The surface that this 70-residue minibinder covers on its target, a Knr4/Smi1-like domain-containing protein, has two parts. One is helical and mixes aromatic side chains with acidic ones. The other is built from strands and loops, with small polar residues beside hydrophobic ones. The binder's first helix lies mainly against the helical part, while its second helix and the following loop cover the rest.

Target sequence: MPRPLTEAEVVEAEAELGVTFPSEYRHYLLQGSPDAAVEQLEKTENGWWWAGNSMKRRDLLSLPFPHPDTYEDADDEFCRRLPRAEDYADEDAFSESMTSWNTAYWDFDERKTAGSFVATEHGCGFATLLVITGPFAGTLWWDGRATSGVIIPLSLDHAGGARPVTFGEWLGRDSWDLLPPGWGRA

Starting binder sequence: MKRGSPAYQAFKFLLRFLKNNDFEDPDDFLEQVEKIIDEIQELGVDEFTEEEIELIREFAVDFAKLVKKR

A model of the two together, with the target as the first chain:
């Protein structure tokens, strides 16, 4: 079971990471919860970071989490520009074009989760994100990019505007119960 | 609930799969694509449609060319 962090540890983590933790999450860190489902904030030899988040770019944490509507058109444009093998006579030319596209798209795709960390891994690439930075700080989102290619809010009210749940609302619930109707359930 | 066309979903999946995993060679990539499809469908949260699976298999041939032999 994770132990609570001290106030000094939280202040140190916030300073090192260049962020201010959302208040409900900050409270959670100080009081400790027996809920092992939340990835732990740890101090390692490489500094403060979350367990299970080694693939996420640390430099993006202090940038605002973008609402998906803000990048949807750009995402579609990237997909339309994907190189296709049948358009190239030379395999080396195709490979170079694909490498270039892949590098650019990967950076763009990584920025979709700026200002957040993976709070829970669900397997197969699905995750619950807690937003740290920006206007959605303190809310939980579903990373469905493993199949759907989108990130959506976890919500108690998908019919009424899909307001993303806060950390307090999410804690103790199953993320699966906060997904839109029809997402893998009849 | 899937967002966007099946072709876009197939492309996005393959890119993320390529970037988040290690593969020995292009044949290993193709084999592991089949395995992850099965695993995702068994999980049952946000399954691929049949059309998406067909497109993933079709496009995977092109993505496999990005895998360098170890």
């Amino acid at each position: 079971m994770p132990r609570p962090l001290t106030e000094a540890e939280v202040v140190e983590a916030e300073a090192e990471l260049g962020v201010t933790f959302p208040s409900e999450y900050r409270h959670y860190l100080l009081q400790g919860s027996p809920d092992a489902a939340v990835e732990q904030l740890e101090k390692t030899e490489n500094g403060w970071w979350w367990a299970g988040n080694s693939m996420k770019r640390r430099d993006l944490l202090s940038l605002p989490f973008p609402h998906p509507d803000t990048y949807e058109d750009a995402d579609d444009e990237f997909c339309r520009r994907l190189p296709r093998a049948e358009d190239y006579a030379d395999e080396d030319a195709f490979s170079e074009s694909m490498t270039s596209w892949n590098t650019a798209y990967w950076d763009f795709d990584e920025r979709k989760t700026a200002g957040s960390f993976v709070a829970t891994e669900h397997g197969c690439g699905f995750a619950t994100l807690l937003v740290i930075t920006g206007p959605f700080a303190g809310t939980l989102w579903w990373d469905g990019r493993a199949t759907s290619g989108v990130i959506i809010p976890l919500s108690l009210d998908h019919a009424g505007g899909a307001r993303p749940v806060t950390f307090g609302e999410w804690l103790g619930r199953d993320s699966w119960d906060l997904l839109p109707p029809g997402w893998g359930r009849a | 609930m899937k967002r966007g066309s099946p072709a876009y979903q197939a492309f996005k999946f393959l890119l993320r799969f390529l970037k988040n995993n290690d593969f020995e060679d292009p044949d290993d990539f193709l084999e592991q694509v089949e395995k992850i499809i099965d695993e995702i469908q068994e999980l049952g949260v946000d399954e691929f449609t049949e059309e998406e699976i067909e497109l993933i298999r079709e496009f995977a041939v092109d993505f496999a060319k990005l895998v360098k032999k170890r």

All structures and outcomes here are computed rather than measured, with the effect of each change inferred from a predicted interface. Each variant is made from the best design so far, called the template, and is compared with it.

The first variant combines F13L and K19R in helix 1, where F13 grazes target A146 and K19 rests on target W106. Against the template, it loses heavily on predicted affinity. No reliable pose emerges, so the cost cannot be assigned to either the lost ring or the bulkier charged group.

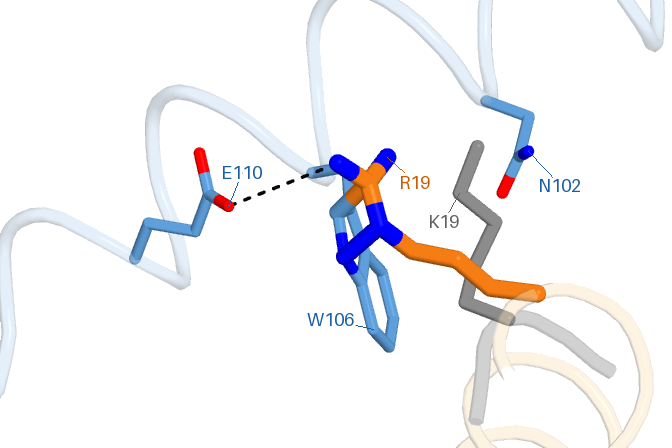
K19R beside target N102, W106 and E110, with the old side chain in gray, the new one in orange and target residues in blue. The close-ups each come from a single predicted structure, whose polar contacts are dashed; the description keeps to bonds found in a majority of the models.

Q9R replaces a helix 1 glutamine that hydrogen bonds to the target backbone at S148 and G149, and G44Y replaces a loop glycine lying lightly against target G184 and R185. The predicted interaction with the target suffers. The binder cannot be placed with confidence. Both replacements add bulk close to target loops, so crowding is a possible cause.

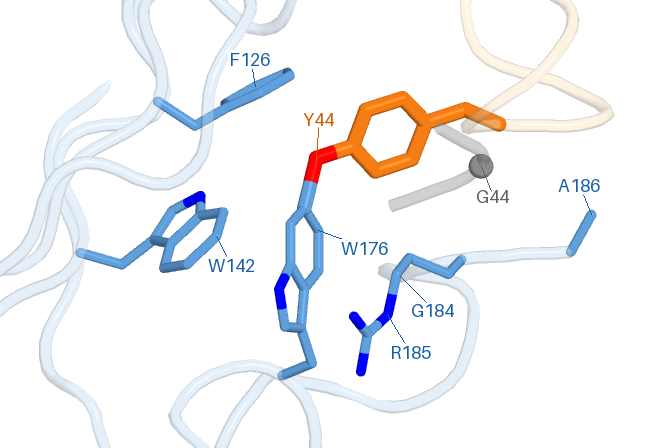
G44Y with target F126, W142, W176, G184 and R185.

F13R and F63W alter phenylalanines in helices 1 and 3 that only brush target A146 and L82, respectively. The pair is predicted to destabilize the complex. The resulting pose is uncertain, and such marginal original contacts do not explain the loss.

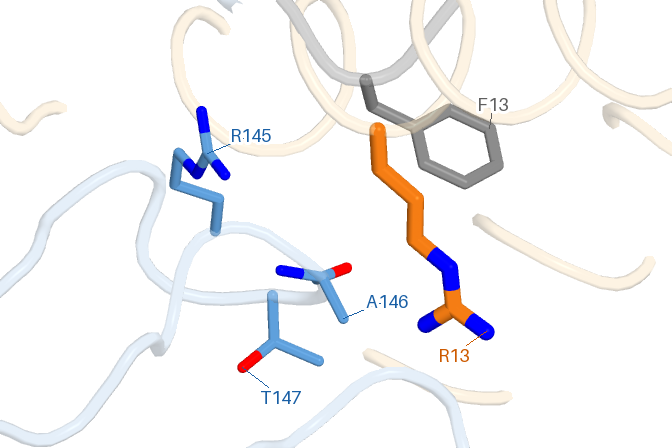
F13R with target R145, A146 and T147.

F48Y adds a hydroxyl to a loop residue lying against target T147, while L66I moves the branch point of a helix 3 side chain that touches target M98. This variant is expected to be a far weaker binder than the template. It has no dependable pose. The hydroxyl may be buried without a partner, or isoleucine may suit the helix less well.

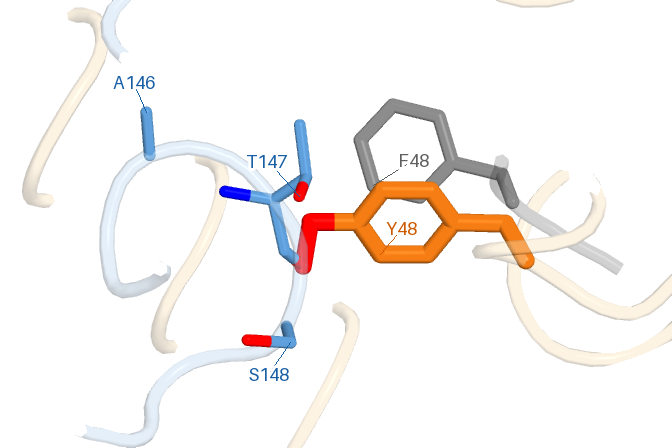
F48Y with target A146, T147 and S148.

In helix 1, F13S removes the ring near target A146. It comes with R16Y, which replaces an arginine that forms a salt bridge with target D109 and lies against W106 and the like-charged R145. Modeling suggests that the pair greatly loosens binding. The new contacts cannot be read reliably, but tyrosine cannot supply the salt bridge, a plausible cost alongside any from F13S.

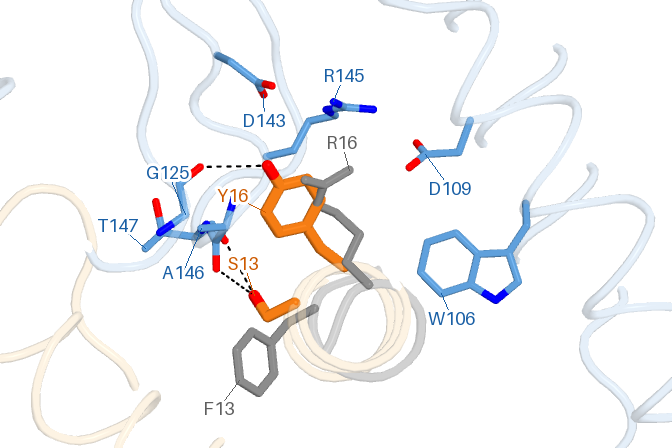
R16Y and F13S with target W106, D109, R145 and A146.

R3K changes an arginine of the N-terminal loop that skims target S148, and F48Y again alters the ring on target T147. The variant falls far behind the template in predicted affinity, and its placement is unresolved. Both variants carrying F48Y fare very poorly, which casts suspicion on the hydroxyl, although neither isolates it.

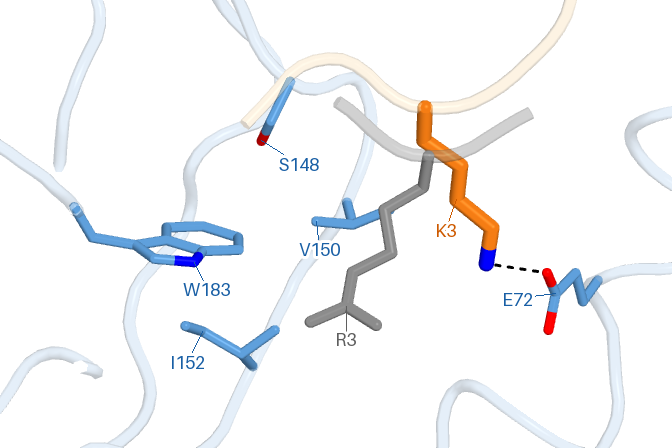
R3K with target E72, S148, V150 and W183.

M1F changes the binder's first residue, which has no steady partner, and I40L changes a helix 2 residue seated on target C124 and T147. The computed interaction suffers. F1 reaches target W183 and L40 adds target F126, while the pose shifts and binder R3 forms salt bridges with target E72 and D76. However, binder L43 leaves F126, and binder D46 loses its hydrogen bonds to T147. The new contacts apparently do not repay those losses.

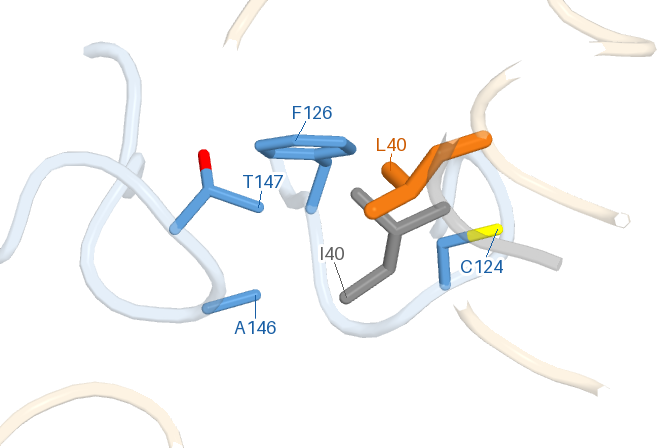
I40L with target C124, F126, A146 and T147.

Q9T shortens the helix 1 residue that bonds to the backbone of target S148 and G149, and I36R replaces a helix 2 residue with no consistent target contact. The predicted outcome is a large stabilization of the complex, and this variant becomes the template. T9 only grazes target T147, R36 lies against target C124, and binder F11 gains contact with target C79. A smaller residue at position 9 may let the helix settle, and arginine has a reach that isoleucine lacks, but their contributions cannot be separated.

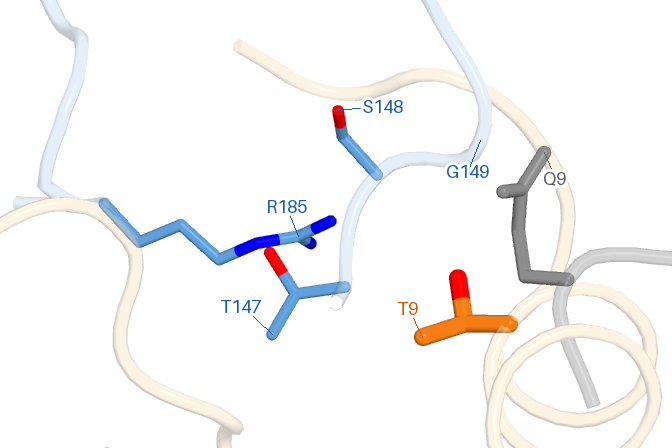
Q9T with target T147, S148, G149 and R185.

R3E reverses the charge of a loop residue that now rests on target S148 and V150, while T9R lengthens the side chain beside target T147. The variant is a weaker predicted binder than the template. E3 sits near the acidic target residues E72 and D76, R9 hydrogen bonds to the T147 backbone, and binder M1 loses target W183. Charge repulsion is a likely contributor, and arginine may also be too large for position 9.

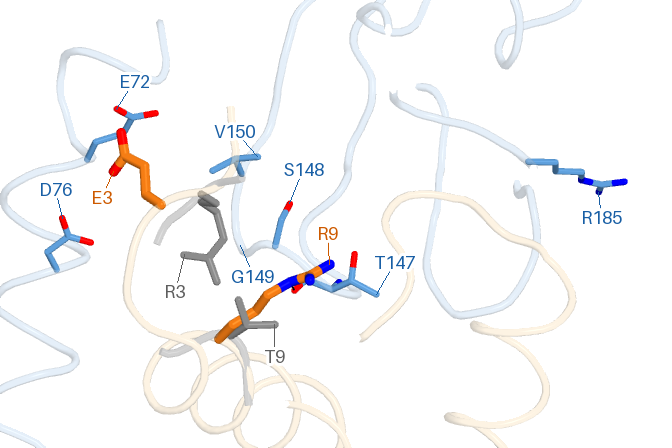
R3E and T9R with target E72, D76, T147, S148 and V150.

R36S shortens the helix 2 arginine on target C124, and E47P replaces a loop glutamate that brushes target R185. The modeled complex suggests that the pair loosens binding. Neither new residue keeps a steady target contact. Serine is probably too short to reach C124, although proline could share the cost.

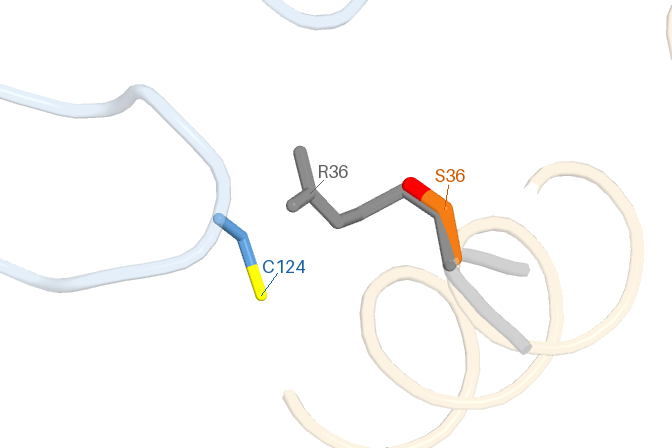
R36S with target C124.

R3A, made alone, trims the loop arginine lying on target S148 and V150. Against the template, it loses on predicted affinity. A3 makes only glancing contact with target D76, binder M1 leaves target W183, and binder F11 and K12 both leave target C79. The arginine therefore seems to help position the N-terminus and helix 1 in this template.

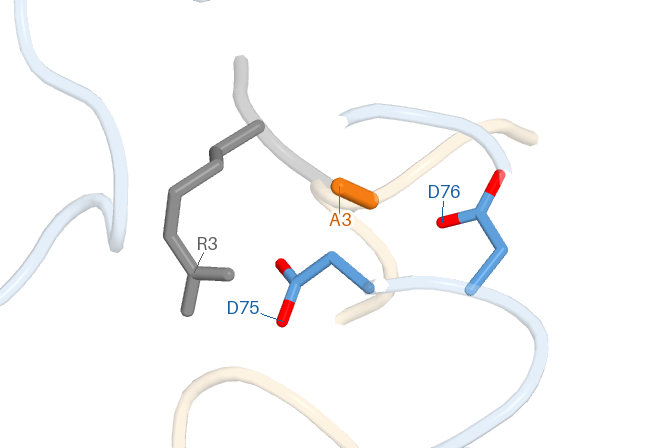
R3A with target D75 and D76, the old binder laid onto the new pose.

T9S removes a methyl group from the helix 1 residue that grazes target T147, and E47P replaces the loop glutamate at the edge of target R185. The predicted interaction benefits, and both replacements pass into the template. S9 lightly touches target T147 and S148, while P47 has no steady partner. Binder K12 gains target G149, and binder M1 loses target W183. Serine may fit more easily against the target loop, or proline may stiffen the binder's own. Since E47P is tolerated here, R36S is the likelier cause of the earlier loss.

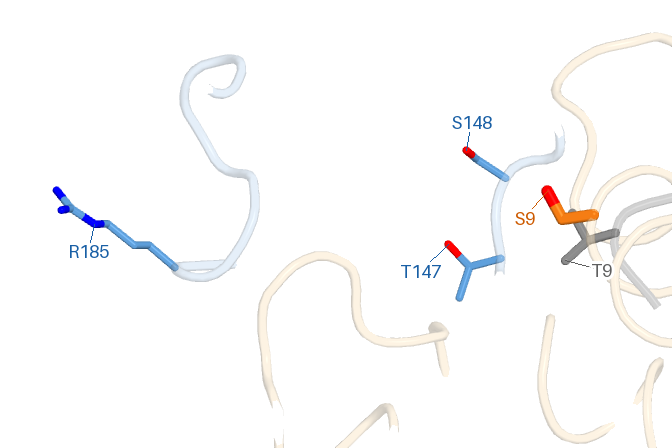
T9S with target T147, S148 and R185.

Y8W enlarges a helix 1 aromatic residue that, in this template, only skims target D75, D76 and S148. The replacement is predicted to stabilize the complex and is carried forward. W8 hydrogen bonds to target D75 and nestles against it and F78, C79, W101 and Y105. The pose shifts: binder F11 trades target C79 for W101, and binder S9 gains a backbone hydrogen bond to target S148. Binder K12 leaves C79 and lies against Y105 instead of hydrogen bonding to it. The indole probably suits this patch because it offers both a broad nonpolar face and an NH for the aspartate.

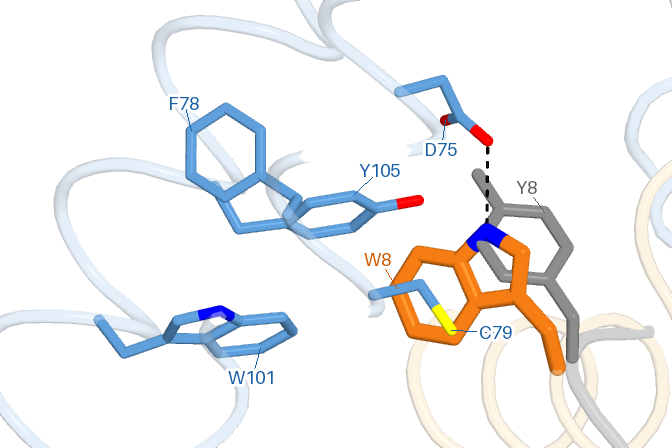
Y8W with target D75, F78, C79, W101 and Y105, the old binder laid onto the new pose.

V45W enlarges a loop valine set among target W142, W176, L179 and W183. This variant is expected to bind more weakly than the template. W45 keeps W142 and W176, adds target H122 and makes a backbone hydrogen bond to W183, while binder K2 gains a salt bridge with target E72. However, binder G44 and D46 lose their backbone hydrogen bonds to target G184 and T147, respectively. The large ring seems to push its own loop out of register.

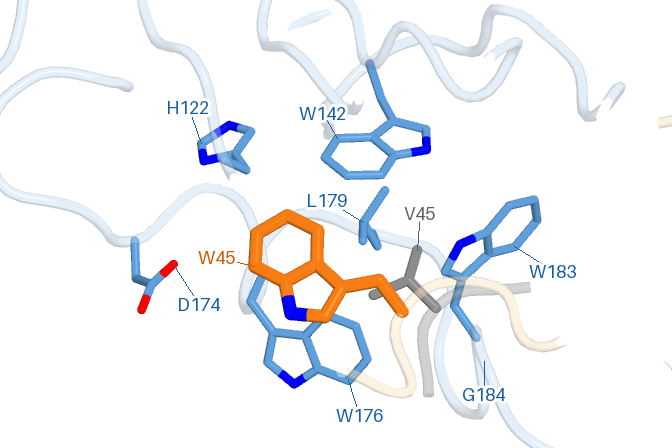
V45W with target H122, W142, W176, L179 and W183.

F13H and L15V both fall in helix 1, where the F13 backbone now hydrogen bonds to target S148 and L15 lies across target W101, Y105 and W106. The modeled complex points to looser binding than with the template. H13 bonds to the backbone of target A146, and V15 keeps the aromatic partners and adds a backbone hydrogen bond to W106. The pose shifts, bringing binder W8, L18 and K19 against target R80, W106 and E110, respectively. W8 loses target F78, W101 and its hydrogen bond to D75, which may explain the result, though either replacement could drive the shift.

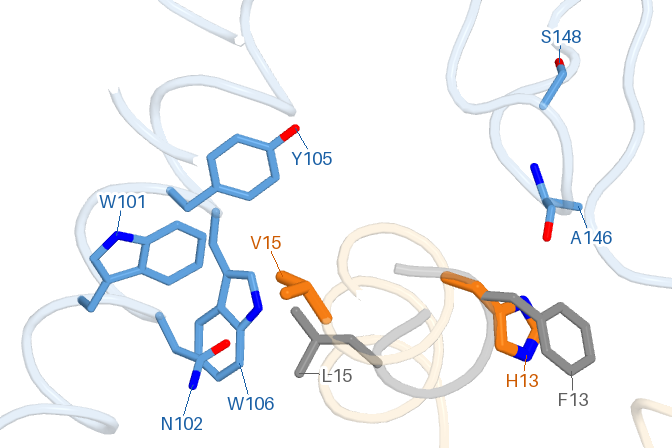
L15V and F13H with target W101, Y105, W106, A146 and S148.

The best design overall carries Y8W, Q9S, I36R and E47P relative to the start. It is predicted to bind far better than the starting design, and its interface is modeled with confidence.

Final binder sequence: MKRGSPAWSAFKFLLRFLKNNDFEDPDDFLEQVEKRIDEIQELGVDPFTEEEIELIREFAVDFAKLVKKR

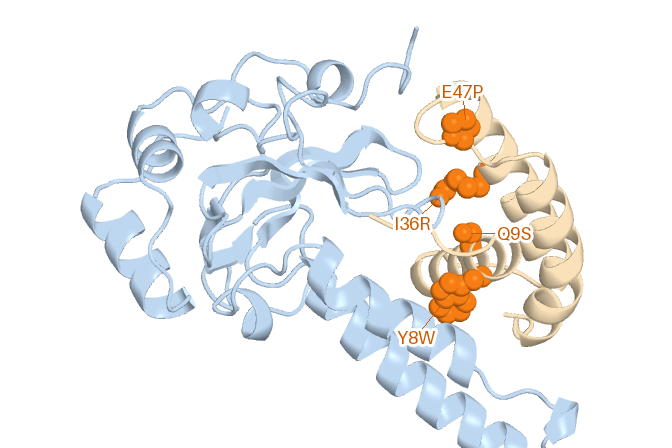
The final complex, with the target in pale blue, the binder in pale orange and the side chains that differ from the start as orange spheres.

On the helical part of this target, the predictions favor a binder with tryptophan at position 8, the one gain traced to a single replacement. The hydrophobic F11 and L15 extend its contact with the target's aromatic residues, while the basic K12 and R16 pair with target D75 and D109. Beside target T147 and S148, the favored designs have a small polar residue, serine or threonine, at position 9. They also retain F13, though it is never varied alone.

On the strands and loops, the predictions favor a long side chain such as arginine at position 36 to reach target C124. The best design keeps aliphatic residues at 40, 43 and 45, phenylalanine at 48, and the backbone hydrogen bonds of G44 and D46. The clearest things to avoid are tryptophan at 45 and trimming R3 to alanine, while paired replacements also argue against an acid at 3, arginine at 9 and tyrosine at 16 or 48. In these models, added contacts tend not to pay when they displace W8 or break the hydrogen bonds that hold the binder's loop to the target.